Side-chain replacements in a nanobody against an Amanita muscaria DRBM protein

The target was a DRBM domain-containing protein from Amanita muscaria: MSGPNSPSQELHNYVGRLRLGDLKWEDVDKRIENNRHLWTSIVEINGTTYGKGQGPTKTEARDNAAQQALKALDTL

The starting nanobody, numbered sequentially along its chain, was: QVQLQESGGGLVQAGGSLRLSCAASGSDSTFDLMGWYRQAPGKQREFVAISSIISTMYAGSVKGRFTISRDNAKNTVYLQMNSLEPEDTAVYYCNVVLKRQIYWGQGTQVTVSA

Predicted starting complex, target first:
């Protein structure tokens, strides 16, 4: 892969390098107005929630959750 | 470039205490995270304790016995290890993190005899 990593891939790599434990994802799809979808994704590290994100696709929701988690890990 | 030097390891009897230190050089910045890990023979390196500027986290097996602290003016992190058990025998490694870049020390041996 020649481009930059997605936030989700970056989070996976970073948590692995820090050896803090395993990632667990929870993804929920809701149909909202006008037949659109709202995905909500939550990422946990060793049972603690570090990120929550939303988007029109699961990938976008996970990437938004991962961006939040990466920032949260800077302060634990 | 960041360089780490651990010290304070050694041989101690079960029930004893040791204090590990790790001094970081090569950066004027305060590190985001500073931590301690350990690796026993035949096992993977495992998390022991980690400190951000405002918070700490410990592995369950060391809670109540080990205390991490840091001196940001000296870029130094400490691990006070009390009530040591033979199962704590390992090479202890410090790390520091700056802007998600992780730097590791070379390790110091801790041996706890029965």
């Amino acid at each position: 892969m020649s481009g930059p990593n997605s936030p989700s891939q970056e989070l996976h790599n970073y948590v692995g390098r820090l050896r803090l434990g395993d990632l667990k994802w929870e993804d929920v799809d809701k149909r909202i107005e006008n037949n659109r979808h709202l995905w909500t994704s939550i990422v946990e590290i060793n049972g603690t929630t570090y990120g929550k994100g939303q988007g029109p696709t699961k990938t976008e929701a996970r990437d938004n959750a991962a961006q939040q988690a990466l920032k949260a890990l800077d302060t634990l | 470039q960041v360089q780490l030097q651990e010290s304070g390891g050694g041989l101690v009897q079960a029930g004893g205490s040791l204090r590990l230190s790790c001094a970081a050089s090569g950066s004027d910045s305060t590190f985001d995270l500073m931590g301690w890990y350990r690796q026993a023979p035949g096992k993977q390196r495992e998390f022991v304790a980690i400190s951000s500027i405002i918070s700490t986290m410990y592995a369950g097996s060391v809670k109540g016995r080990f205390t991490i602290s840091r001196d940001n003016a000296k870029n130094t992190v400490y691990l006070q290890m009390n009530s040591l058990e033979p199962e704590d025998t390992a090479v202890y490694y410090c790390n520091v993190v700056l802007k998600r870049q992780i730097y590791w020390g070379q390790g110091t041996q801790v041996t706890v005899s029965a």

All structures and binding effects were computed, not measured, and may be mistaken.

The first candidate combined I53S and T56A in the binder's CDR2, and predicted binding was improved. Position 53 had no stable contact with the target before or after, while A56 gained only a glancing one with target L76. These contacts hardly explained the gain, and neither replacement could be credited alone. Both were carried forward in the current lead.

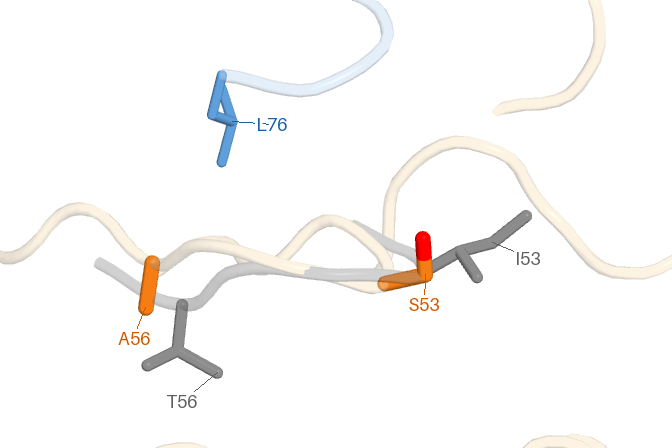
I53S and T56A are shown with target L76, with old side chains in gray, new ones in orange and target residues in blue. Here and below, any dashes link polar atoms that lie close in one sampled model; the text counts only contacts that most of the models share.

With I102E in CDR3, computed binding went down sharply. I102 had rested against R17 and L18 on a target helix, and the glutamate variant could not be placed reliably. Although a carboxylate might in principle pair with arginine, nonpolar packing appeared to matter more here.

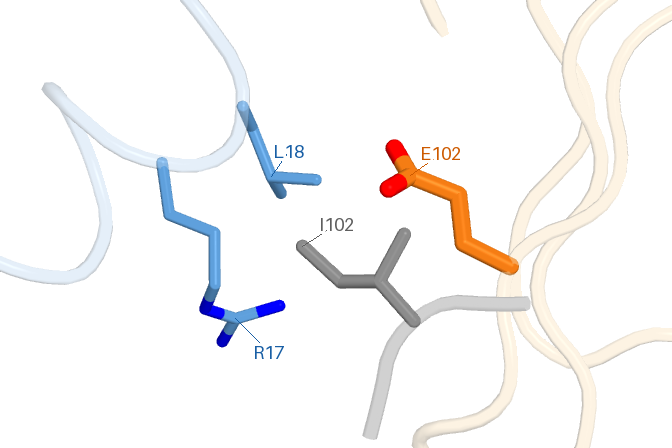
I102E is shown with target R17 and L18.

Pairing I54N in CDR2 with V97I in CDR3 was predicted to be strongly deleterious. V97 had grazed target Y14 and L18, and the larger isoleucine settled against L18. However, the packing of I54 on target T75 gave way to faint contacts with T75 and L76, and binder R100 lost its hydrogen bond to the backbone of target L70. These losses may have outweighed the added packing.

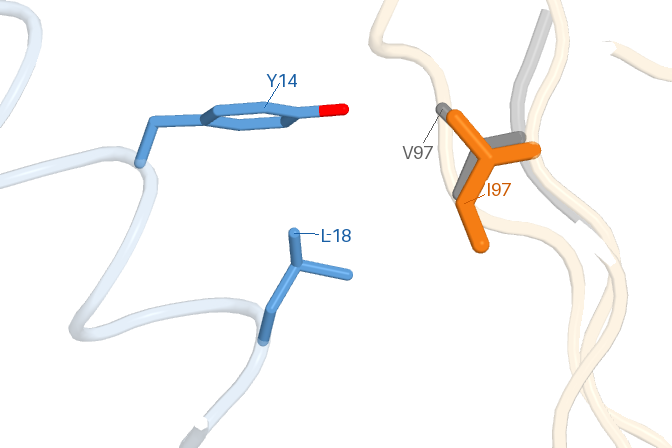
V97I is shown with target Y14 and L18.

S51Y in CDR2 greatly reduced predicted binding. The serine had only brushed L76, the target's C-terminal residue, and with tyrosine no dependable complex emerged. There was possibly too little room for an aromatic ring.

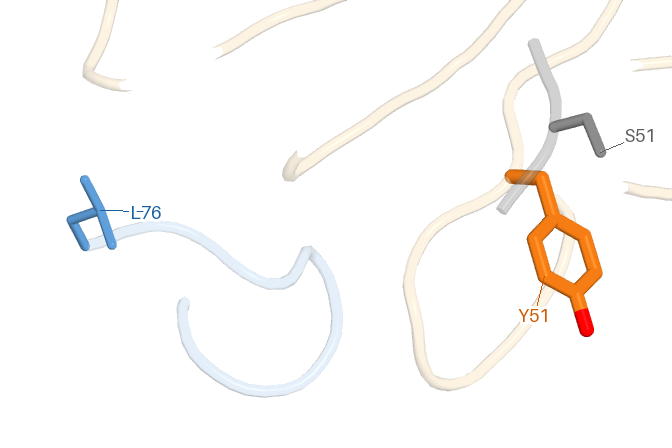
S51Y is shown with target L76.

The next candidate carried D32E in CDR1, and computed binding fell steeply. Both acids lay near the like charge of target D74, and binder I54 no longer packed against target T75. The extra methylene thus preserved the possible repulsion and may have disturbed the fit of the neighbouring loop.

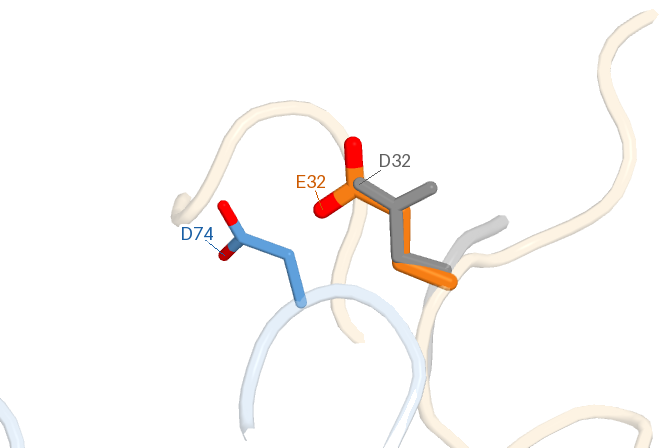
D32E is shown with target D74.

When D32E was combined with S51I, predicted binding was again far below that of the current lead. E32 stayed near target D74, and I51, like the serine, only skimmed target L76. Binder S55 gained a hydrogen bond to the L76 backbone, while binder R100 lost its bond to target L70. Since D32E alone had been damaging, the isoleucine's own effect was unclear.

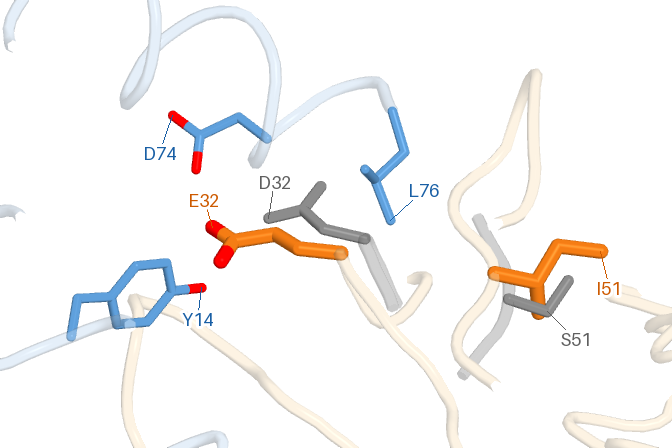
D32E and S51I are shown with target Y14, D74 and L76.

M57K in CDR2 was predicted to be beneficial. The methionine had lain against target L20 and Y50, whereas the lysine lay against target L76, and binder R100 gave up a backbone hydrogen bond to target R17. Lysine can pack through its methylenes while leaving its charge solvated, which may have suited the target's C-terminal end. M57K joined I53S and T56A in the current lead.

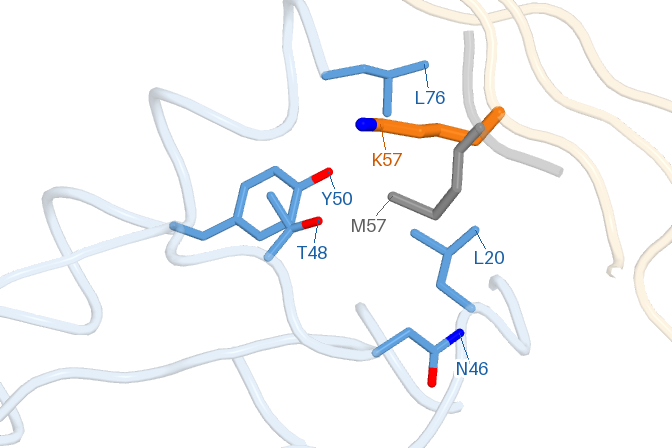
M57K is shown with target L20, Y50 and L76, among others.

S51L in CDR2 together with R100Y in CDR3 lowered computed binding substantially, and the complex was no longer well defined. S51 had made only marginal contact with target L76. R100, by contrast, had packed against target Y14 and L70, hydrogen-bonded to the L70 backbone and formed a salt bridge with D74. Tyrosine cannot supply that charge, a plausible cause, although the leucine may have contributed.

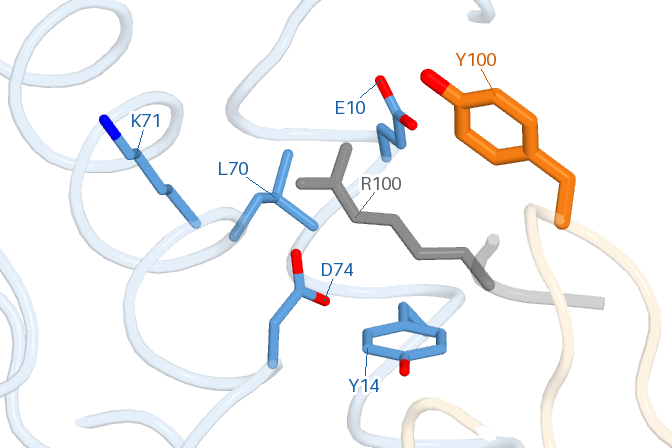
R100Y is overlaid on the earlier design's pose, with target Y14, L70 and D74.

N95L, at the base of CDR3, was predicted to be essentially neutral. Leucine turned a light touch on target L18 into full packing, but the closer nonpolar contact brought no evident advantage. The current lead kept N95.

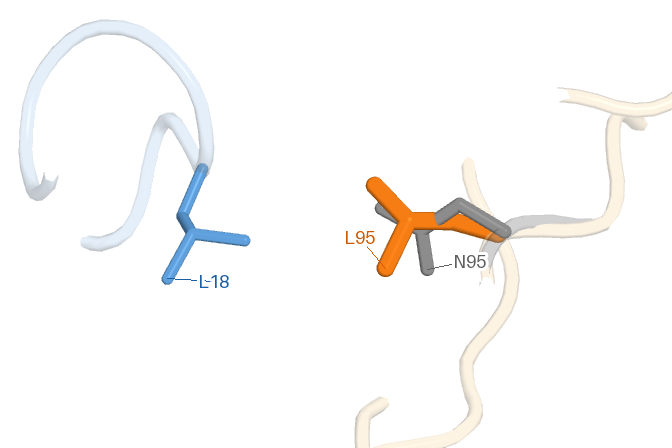
N95L is shown with target L18.

Predicted binding was greatly reduced by R100E, and no trustworthy arrangement of the two chains was found. The replacement put an acid where arginine had paired with target D74, and shortened the side chain that had spanned target Y14 and L70. Repulsion and lost packing were both likely contributors.

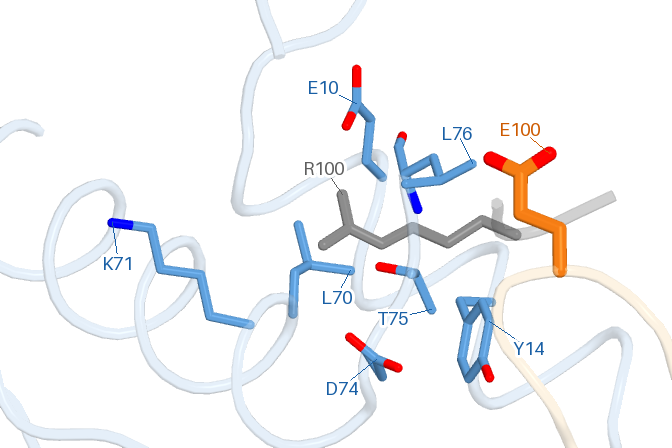
R100E is shown with target residues including Y14, L70 and D74.

A candidate bearing K57E and N95D was predicted to be highly deleterious, and its position on the target was uncertain. K57 had packed against target L76, and N95 had just reached target L18. Carboxylates are costly to bury beside leucines, which could have told against either replacement.

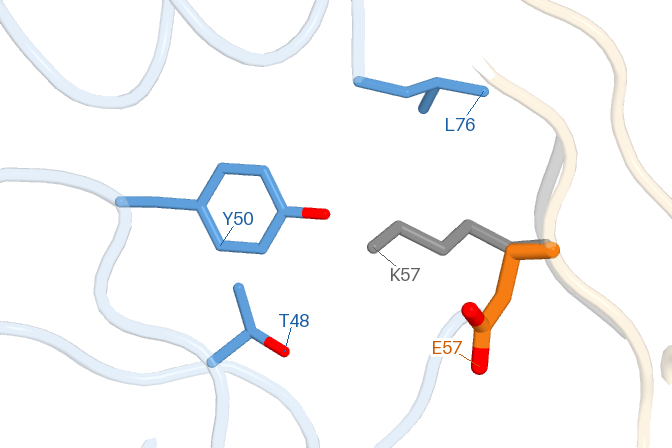
K57E is overlaid on the earlier design's pose, with target T48, Y50 and L76.

Computed binding also went far down with K57Y. The lysine's contact with target L76 had no counterpart that could be modelled with confidence. As lysine had also outperformed methionine, this position seemed to favor a flexible, positively charged side chain over hydrophobic bulk.

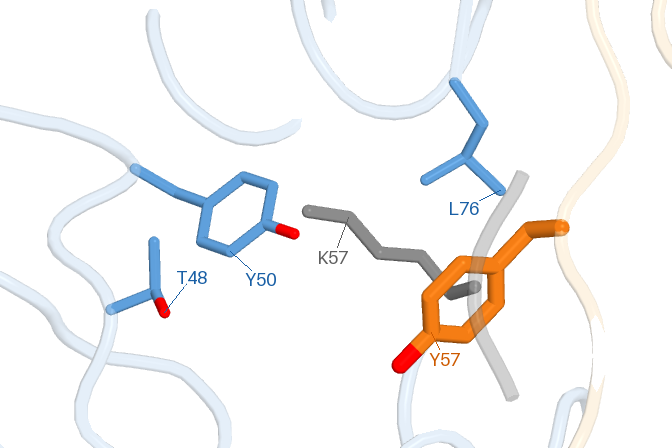
K57Y is shown with target T48, Y50 and L76.

S55L in CDR2 and R100A in CDR3 together reduced predicted binding severely, leaving the binding mode unresolved. S55 had been at the fringe of target T75 and L76. Alanine could reproduce neither the arginine's reach to target Y14 and L70 nor its salt bridge to D74, a likely explanation, though S55L was not tested separately.

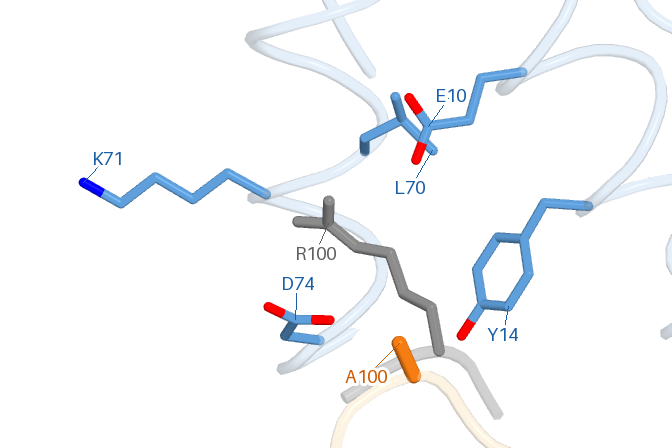
R100A is overlaid on the earlier design's pose, with target Y14, L70 and D74.

For D32S with S52D in CDR2, computed binding dropped markedly, and no reliable complex was obtained. D32S removed a negative charge near target D74, but S52D introduced one where serine had hydrogen-bonded to the backbone of target T75 and fitted against T75 and L76. Aspartate cannot normally donate a hydrogen bond as a hydroxyl does, but either replacement could have been responsible.

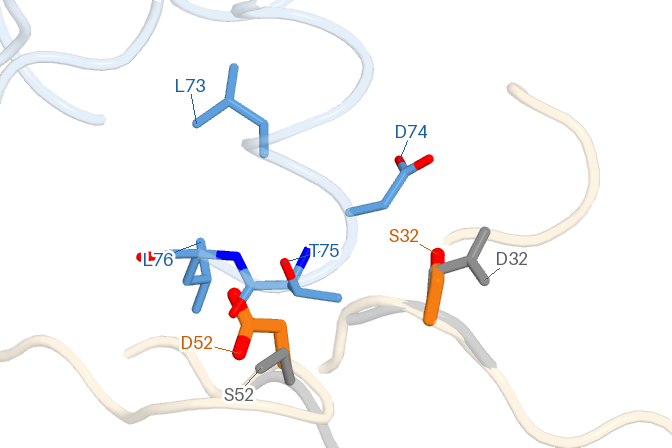
D32S and S52D are overlaid on the earlier design's pose, with target L73 through L76.

The combination of S51T and N95W was predicted to be very deleterious. The original residues had made slight contacts with target L76 and L18, respectively, and the variant had no convincing placement. Leucine had been tolerated at position 95, so the indole may have been too large, or the branched threonine may have unsettled CDR2.

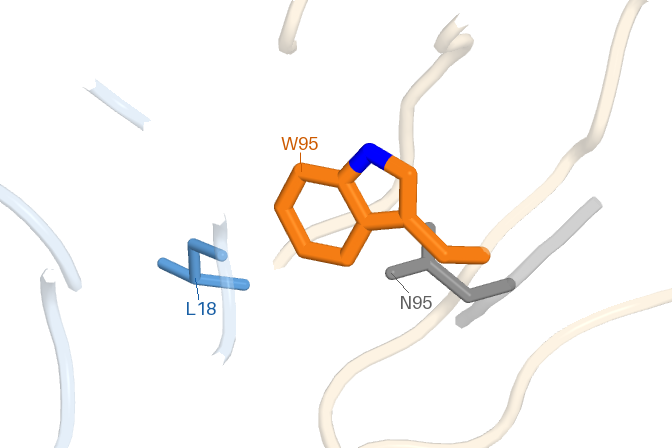
N95W is shown with target L18.

With S52Y alone, predicted binding was much reduced and the orientation of the binder became doubtful. The serine had sat close against target T75 and L76. Tyrosine carries its hydroxyl much farther out, and probably could neither fit there nor keep the hydrogen bond to the T75 backbone.

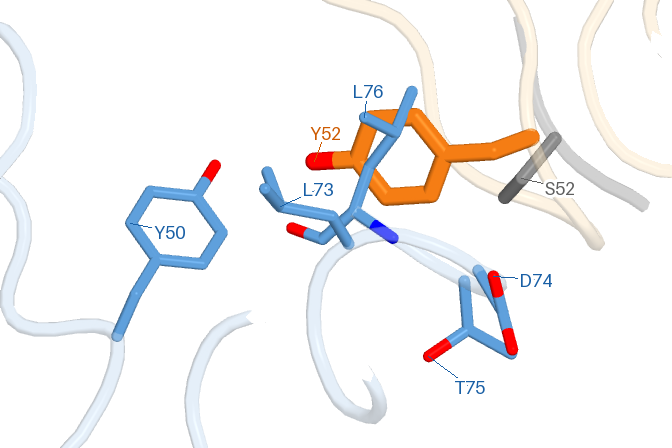
S52Y is overlaid on the earlier design's pose, with target Y50 and L73 through L76.

D32G sent computed binding a long way down and yielded no credible complex, even though it removed the like charge near target D74. The contacts did not account for this. Aspartate may have supported a CDR1 conformation that the more flexible glycine could not hold.

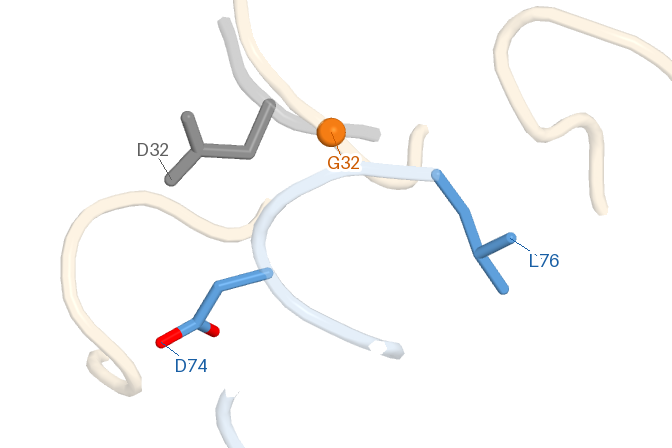
D32G is shown with target D74 and L76.

D32E with R100D was predicted to be strongly deleterious, and the interface could not be assigned. The candidate retained an acid at position 32, which had been near target D74, and turned the salt-bridge partner of D74 into another. The result agreed with the separate effects of D32E and R100E.

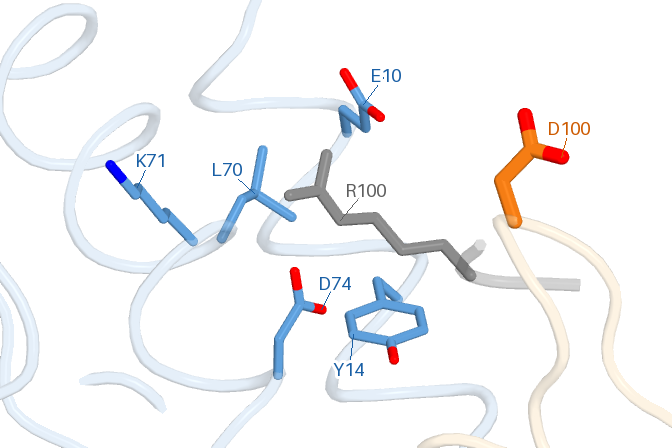
R100D is overlaid on the earlier design's pose, with target Y14, L70 and D74.

The best design overall carried I53S, T56A and M57K. Its predicted binding was greatly improved over the start, and its interface was modelled with moderate confidence. Its sequence was: QVQLQESGGGLVQAGGSLRLSCAASGSDSTFDLMGWYRQAPGKQREFVAISSSISAKYAGSVKGRFTISRDNAKNTVYLQMNSLEPEDTAVYYCNVVLKRQIYWGQGTQVTVSA

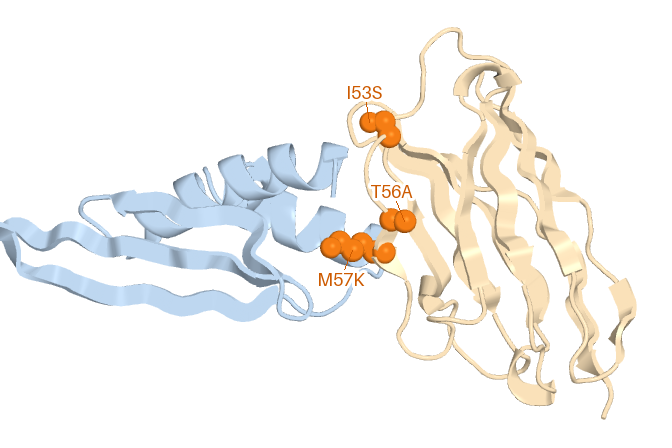
The whole final complex is shown with the target in pale blue, the binder in pale orange, and the I53S, T56A and M57K side chains as orange spheres.

Taken together, the predictions favored a binder that covered two largely nonpolar patches of the target. At target Y14, R17, L18 and L20, this meant aliphatic or aromatic side chains, supplied by binder Y37, F47, I50, V97 and I102, with Y37 also hydrogen-bonding to the L18 backbone. Target T75 and L76 were met by binder L33, I50 and I54, a small hydroxyl-bearing residue at position 52 and a lysine at 57. Arginine at position 100 combined packing on target Y14 and L70 with a hydrogen bond to the L70 backbone and a salt bridge to D74, and every candidate lacking it fared far worse. S53 and A56 were favored as a pair.

The predictions disfavored acids at binder positions 100 and 102, and possibly at 52, 57 and 95, where they were tried only in combination. They also argued against tyrosine at 51, 52 and 57, and supported keeping S51 and D32. Neither relieving an apparent charge conflict at position 32 nor adding packing at position 95 was enough to improve computed binding.